Biochemist: The target is the PpiC domain of foldase protein PrsA 1 from Streptococcus pyogenes: TPTMAVEMITLDNDETAKSVLEELKAEGADFTAIAKEKTTTPEKKVTYKFDSGAINVPTDVVKAASSLNEGGISDVISVLDPTSYQKKFYIVKVTK

The starting binder is a nanobody: EVQLVESGGGLVQPGGSLRLSCAASGVTSSDNIMGWFRQAPGKGREFVATHIRYGSRSRTNYADSVKGRFTISRDNAGNSVYLQMNSLRAEDTAVYYCLFAGYDSETGFYSYKYWGQGTQVTVSS

Predicted structure:
């Protein structure tokens, strides 16, 4: 099972996620810079690796990343975290 | 390895209060989920409340059935979680389990789930 390398933006609400996605669609947008500014993850980490079989990675995140070519950016991915029962929002860019 | 010890369960009359505690040991990261789930006789394990710490932020959530009656909190160090249960009802009778889940920095998601042994809460006249 191939390992996917991604940059990922983790956000707390849908409205912010849609706004960030709109910013990313603008010509010349720098995904990495926007991700580091906007992500809620610890230490503003934005680079991750996982494969399609990773049990702690939500299926919708894997599906979105797997459907993209290198450099592709997903729509907003809404996930109800099965551990916390809290909703989180993600935007991914496949980097490898 | 994370280990969890729950305490604070007991027998209480309807309308009463209890405070559950869960102490975690072996915690290596401040970014984690702690929370409470419960299991009544003949039912599956049910979400009660969670508290996520991430960076300088935190968020809580509650099952609809306990909103306004239960409050989840943590100590300042973040290694213990508490559940203040007020206005208890017979349907709150269950074994309450503490949950811990650690952050996996490689994938960007929470994993490494650990459960406590459970503490019995019985609400009866």
């Amino acid at each position: 099972t191939p390992t996917m390398a991604v940059e990922m933006i983790t956000l707390d609400n849908d409205e912010t996620a849609k706004s960030v996605l709109e910013e990313l669609k603008a010509e010349g947008a720098d995904f990495t810079a926007i991700a580091k500014e906007k992500t809620t993850t610890p230490e503003k980490k934005v680079t991750y690796k996982f494969d399609s079989g990773a049990i702690n990675v939500p299926t919708d995140v894997v599906k979105a990343a797997s459907s993209l070519n290198e450099g592709g950016i997903s729509d907003v991915i809404s996930v109800l975290d099965p551990t916390s029962y809290q909703k989180k929002f993600y935007i991914v860019k496949v980097t490898k | 390895e994370v280990q969890l010890v729950e305490s604070g369960g007991g027998l209480v009359q309807p309308g009463g209060s209890l405070r559950l505690s869960c102490a975690a040991s072996g915690v290596t990261s401040s970014d984690n989920i702690m929370g409470w789930f419960r299991q009544a006789p003949g039912k599956g394990r049910e979400f009660v409340a969670t508290h996520i710490r991430y960076g300088s932020r935190s968020r809580t959530n509650y099952a609809d059935s306990v909103k306004g009656r239960f409050t989840i909190s943590r100590d300042n160090a973040g290694n213990s979680v508490y559940l203040q249960m007020n206005s208890l009802r017979a349907e709150d009778t269950a074994v309450y389990y503490c949950l811990f889940a650690g952050y996996d920095s490689e994938t960007g998601f929470y994993s490494y789930k650990y459960w406590g042994q459970g503490t019995q809460v019985t609400v009866s006249s």

With residues numbered sequentially along each chain, where do the two meet?

Structural biologist: All structures and outcomes here are computed, with no experiment behind them. The binder's CDR2 and framework surround the target loop and strand at S84 to Q86, and CDR2 also reaches target D12. CDR3 covers target M8, F50 and N56 to P58, and meets CDR1 at target P42.

Biochemist: What does F109Y do in CDR3?

Structural biologist: It is predicted to be strongly deleterious. Binder F109 rests against target M8, V57, P58, V61 and Y90, whereas the tyrosine design cannot be placed reliably. This largely hydrophobic patch probably has no room or partner for a hydroxyl.

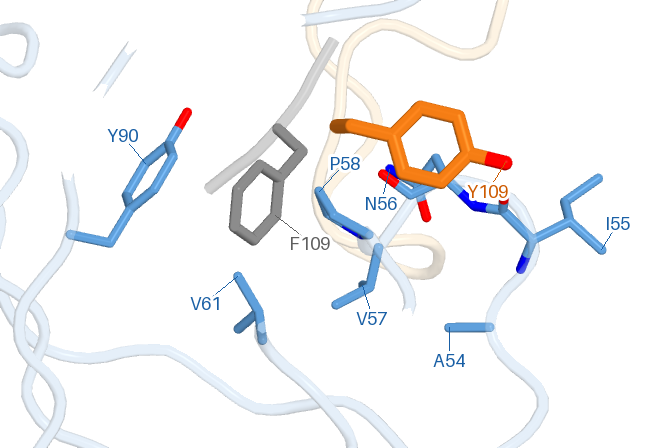
F109Y laid onto the earlier pose, with the old side chain gray, the new one orange and target residues, including V57, P58, V61 and Y90, blue. Dashes in these pictures mark polar contacts in a single prediction; the description keeps to bonds found in a majority of the models.

Biochemist: And D31Y in CDR1?

Structural biologist: The prediction is neutral, so D31 stays. Either side chain lies against target P42, and the ring finds no new partner. Binder L99 loses its packing with target T83, and binder K113 its hydrogen bond there, at no evident cost.

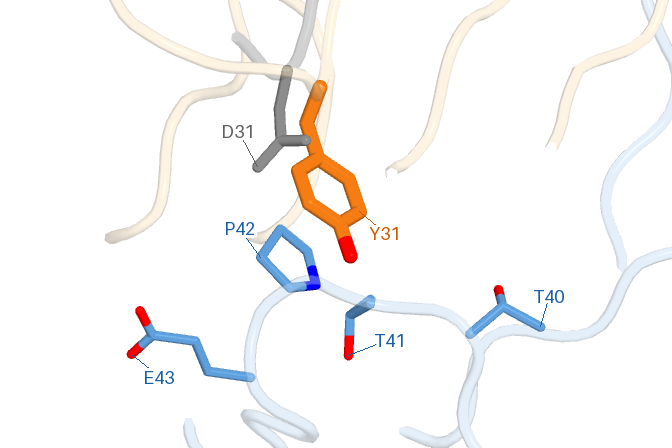
D31Y beside target T40 to E43.

Biochemist: How does Y110L fare in CDR3?

Structural biologist: That mutation is predicted to be severely deleterious. Binder Y110 only grazes target N56 and D81, yet leucine leaves no dependable model of the complex. Such light contacts don't explain it; perhaps the ring supports the loop's shape.

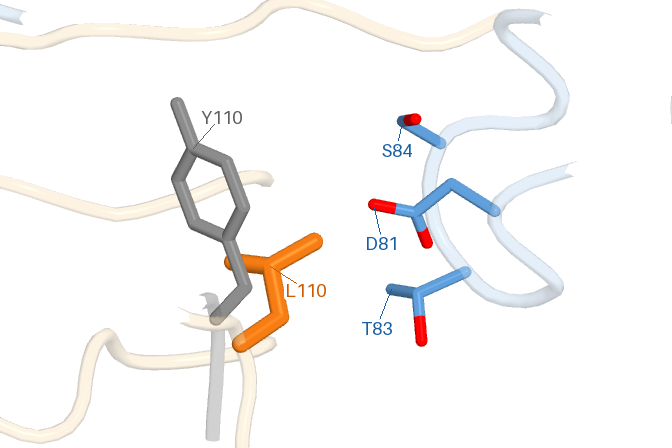
Y110L with target D81, T83 and S84.

Biochemist: What about Y103W, in the same loop?

Structural biologist: It is predicted to be beneficial, and this design becomes the running best. Tyrosine touches only target P42, while tryptophan also reaches T41 and Y48, so its broader ring plausibly covers that surface better. Binder Y54 gains contact with target P42, although binder R57 loses its salt bridge to target D12.

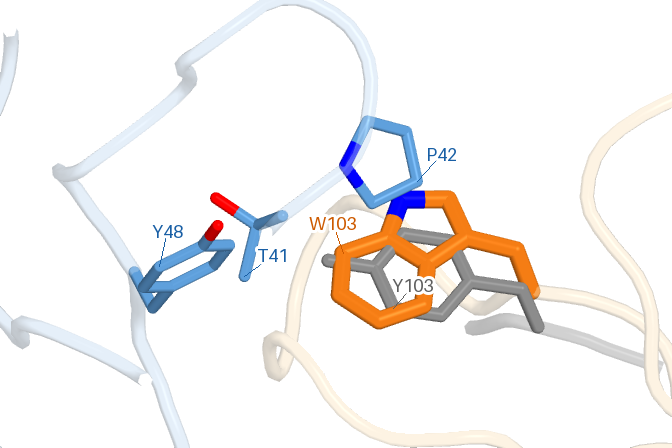
Y103W with target T41, P42 and Y48.

Biochemist: With W103 in place, what does I33T do in CDR1?

Structural biologist: The predicted effect is deleterious, and it is not kept. Isoleucine contacts target T83 and S84, but the smaller, more polar threonine reaches only S84. Hydrogen bonds from binder R59 to target K87 and binder T107 to target N56 also disappear, so the cost may extend beyond this position.

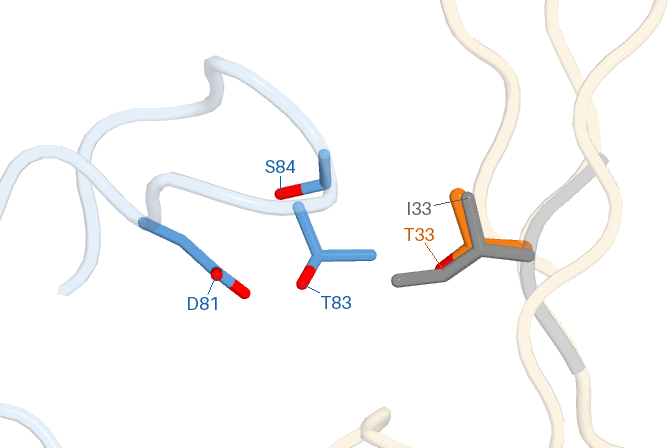
I33T near target D81, T83 and S84.

Biochemist: And S111T in CDR3?

Structural biologist: This is predicted to be neutral, leaving the running best unchanged. Both residues sit against target N56, and the added methyl seems to offer little. Binder Y54 leaves target P42 and binder T107 loses its hydrogen bond to N56, without a clear penalty.

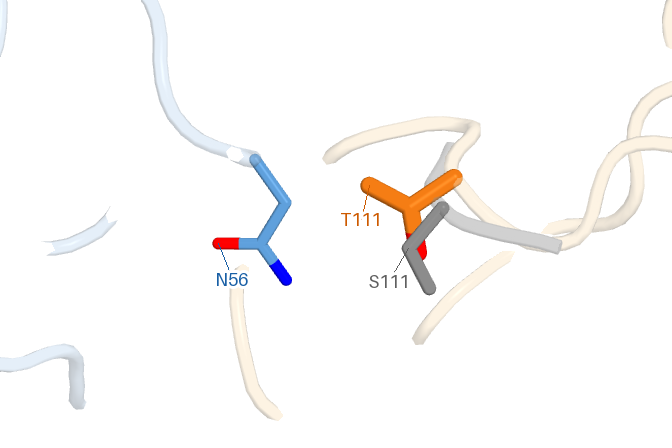
S111T beside target N56.

Biochemist: What about the same exchange nearby, S105T?

Structural biologist: Again the prediction is neutral, and serine stays. Both small hydroxyl side chains touch target K45, with nothing changing elsewhere.

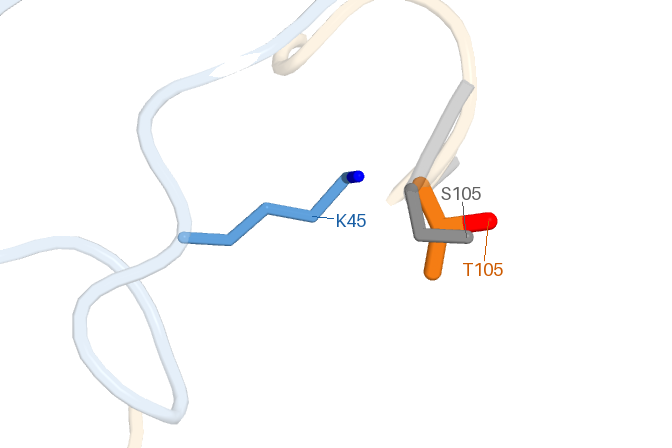
S105T beside target K45.

Biochemist: How do D104G and S105M do together?

Structural biologist: The pair is predicted to be deleterious and is dropped. Methionine keeps contact with target K45, adds a backbone hydrogen bond to it and reaches E43. Glycine gives up a faint contact with target N56, while binder Y54 and T107 come away from target P42 and F50, respectively. Glycine might loosen CDR3, but the two effects cannot be separated.

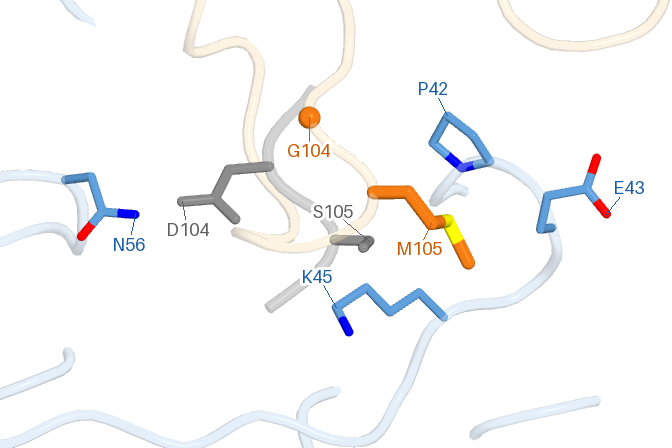
D104G and S105M with target P42, E43, K45 and N56.

Biochemist: What happens with L99P at the base of CDR3?

Structural biologist: It is predicted to be deleterious, so leucine stays. Proline loses leucine's contact with target T83. Binder Y110 engages T83 instead, but binder T50 and R59 lose hydrogen bonds to target Q86. Proline's constrained backbone may shift how the nanobody sits.

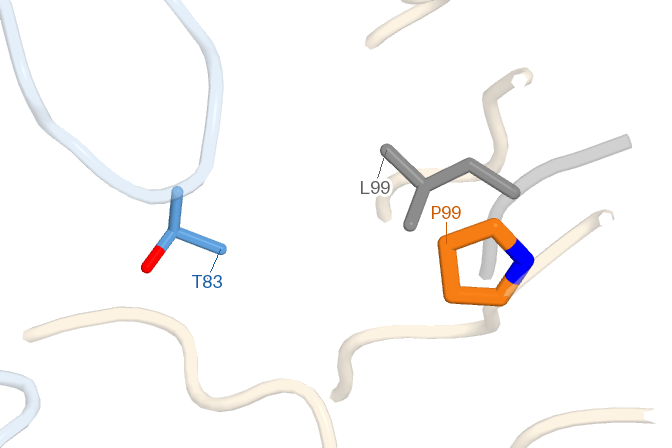
L99P near target T83.

Biochemist: And G108S, further along that loop?

Structural biologist: A strongly deleterious effect is predicted. Binder G108 just brushes target M8 and Y48, and with serine no convincing bound arrangement emerges. There may be no space for a side chain, or the loop may need backbone angles that favor glycine.

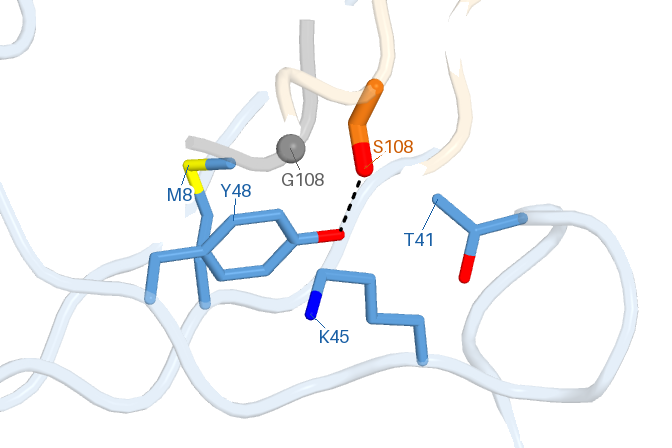
G108S with target M8, T41, K45 and Y48.

Biochemist: What about L99S with F109V?

Structural biologist: Together they are predicted to be highly deleterious, and neither is kept. Binder L99 contacts target T83 and binder F109 covers the patch around target V57; with both shortened, the nanobody's placement becomes uncertain. Lost hydrophobic packing is a likely cause, though neither mutation is isolated.

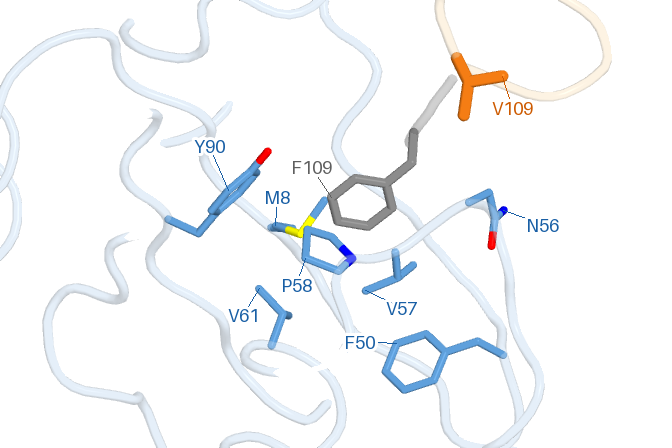
F109V among target M8, V57, P58, V61 and Y90.

Biochemist: How does Y110F turn out?

Structural biologist: It is predicted to be beneficial and joins W103 in the running best. Either ring only skims target N56, and binder Y54 loses a hydrogen bond to target D12, so the contacts don't explain the gain. Taken with leucine's result, this suggests the position prefers an aromatic ring without the hydroxyl.

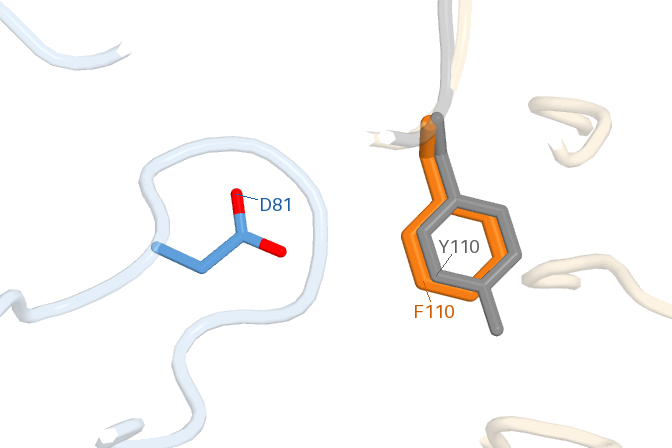
Y110F near target D81.

Biochemist: Suppose R59K in CDR2 comes with the reversal, F110Y?

Structural biologist: That design is predicted to be deleterious and is set aside. Binder R59 forms a salt bridge with target D12 and a hydrogen bond to the backbone of target K87. Lysine loses both, while still contacting D12 and Q86. The restored tyrosine makes only glancing contacts. Arginine's branched, charged end may bridge this site better, but undoing Y110F could itself account for the decline.

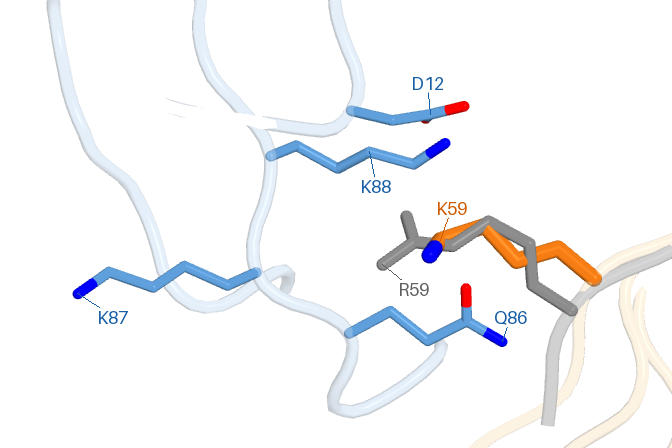
R59K with target D12, Q86, K87 and K88.

Biochemist: What do S29F and I33T do together in CDR1?

Structural biologist: They are predicted to be beneficial, and both enter the running best. Position 29 has no lasting target contact before or after, and threonine again keeps target S84 but loses T83. Binder F110 now rests on T83 as binder L99 leaves it, and binder R59 gains a hydrogen bond to the backbone of target D12. I33T alone is predicted to be deleterious in the earlier design with Y110, so the difference could come from F29, F110 or their interplay with threonine.

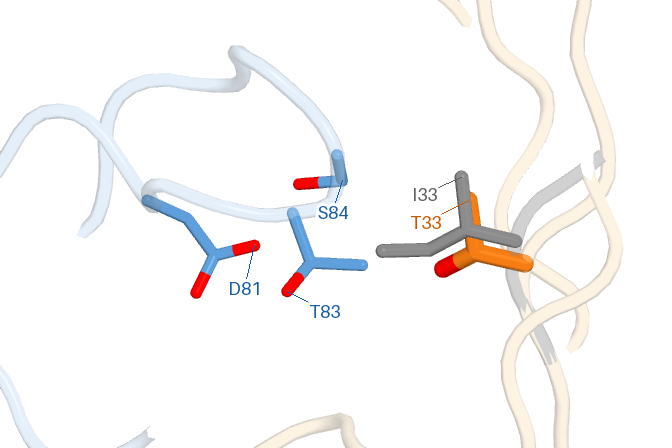
I33T with target D81, T83 and S84.

Biochemist: And D31Y on this background?

Structural biologist: It is still predicted to be neutral, so aspartate remains. Both residues touch target P42. Binder Y54 gains contact with target T41, and binder N61 with target S84 and Y85, while binder T50 loses its hydrogen bond to target Q86 and binder R57 releases target T40. These shifts may cancel out.

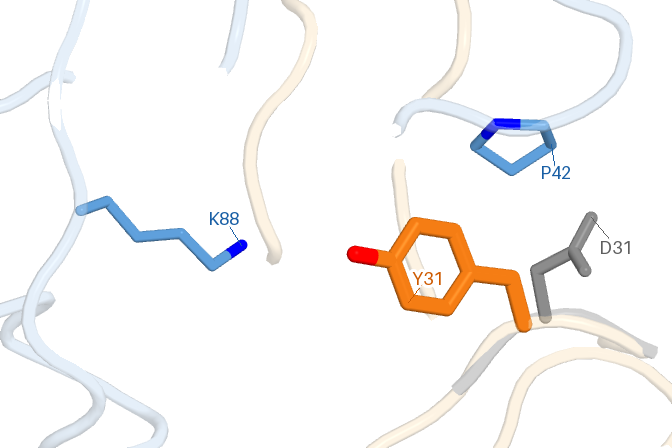
D31Y with target P42 and K88.

Biochemist: What about Y54M in CDR2 with E106F in CDR3?

Structural biologist: The combination is predicted to be strongly deleterious. Beforehand, binder Y54 lies on target P42, and binder E106 pairs backbone to backbone with target K49; afterwards there is no trustworthy pose. Phenylalanine could in principle keep that backbone bond, so the lost charge, added bulk or missing tyrosine ring might each be responsible.

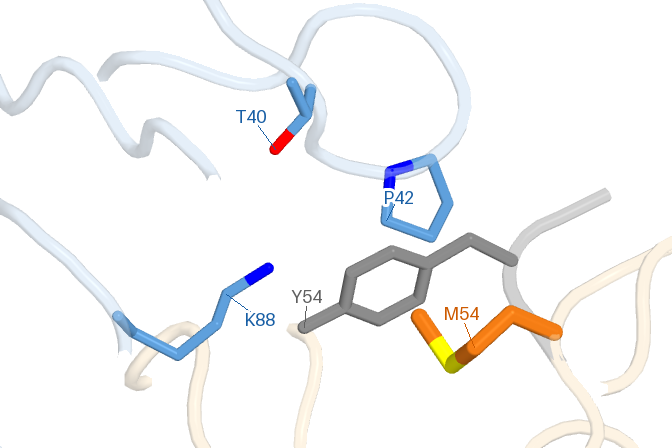
Y54M with target T40, P42 and K88.

Biochemist: Which design comes out best overall?

Structural biologist: The one carrying S29F, I33T, Y103W and Y110F, whose confidently modelled interface is predicted to be far better than the starting one: EVQLVESGGGLVQPGGSLRLSCAASGVTFSDNTMGWFRQAPGKGREFVATHIRYGSRSRTNYADSVKGRFTISRDNAGNSVYLQMNSLRAEDTAVYYCLFAGWDSETGFFSYKYWGQGTQVTVSS

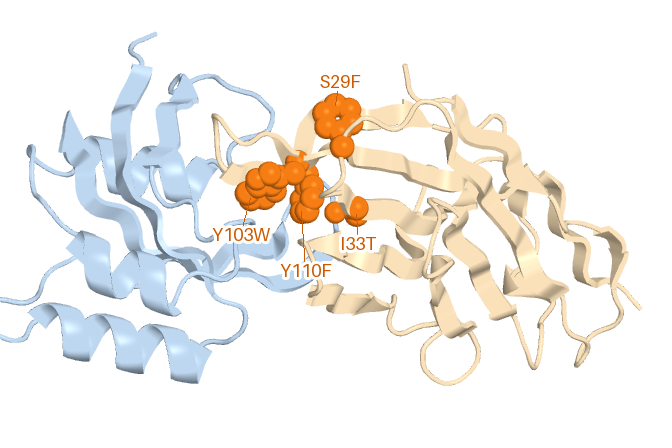
The final complex, with the target pale blue, the binder pale orange and side chains that differ from the start as orange spheres.

Biochemist: So what does this target want from a binder?

Structural biologist: The predictions favor an aromatic CDR3: phenylalanine at 109 for the hydrophobic patch around target V57, tryptophan at 103 across target T41, P42 and Y48, and phenylalanine at 110 beside target T83, with glycine retained at 108. The best design also keeps binder R57 and R59 paired with target D12, binder F37 and F47 against target Y85, and polar binder T50 and N61 hydrogen bonding along target S84 to Q86.

Binder positions 31, 105 and 111 tolerate the single mutations tried, while threonine at 33 depends on context. The predictions argue against tyrosine at 109, serine at 108, leucine at 110 and proline at 99. Even binder residues that scarcely meet the target deserve care, since they may hold the contacting ones in place.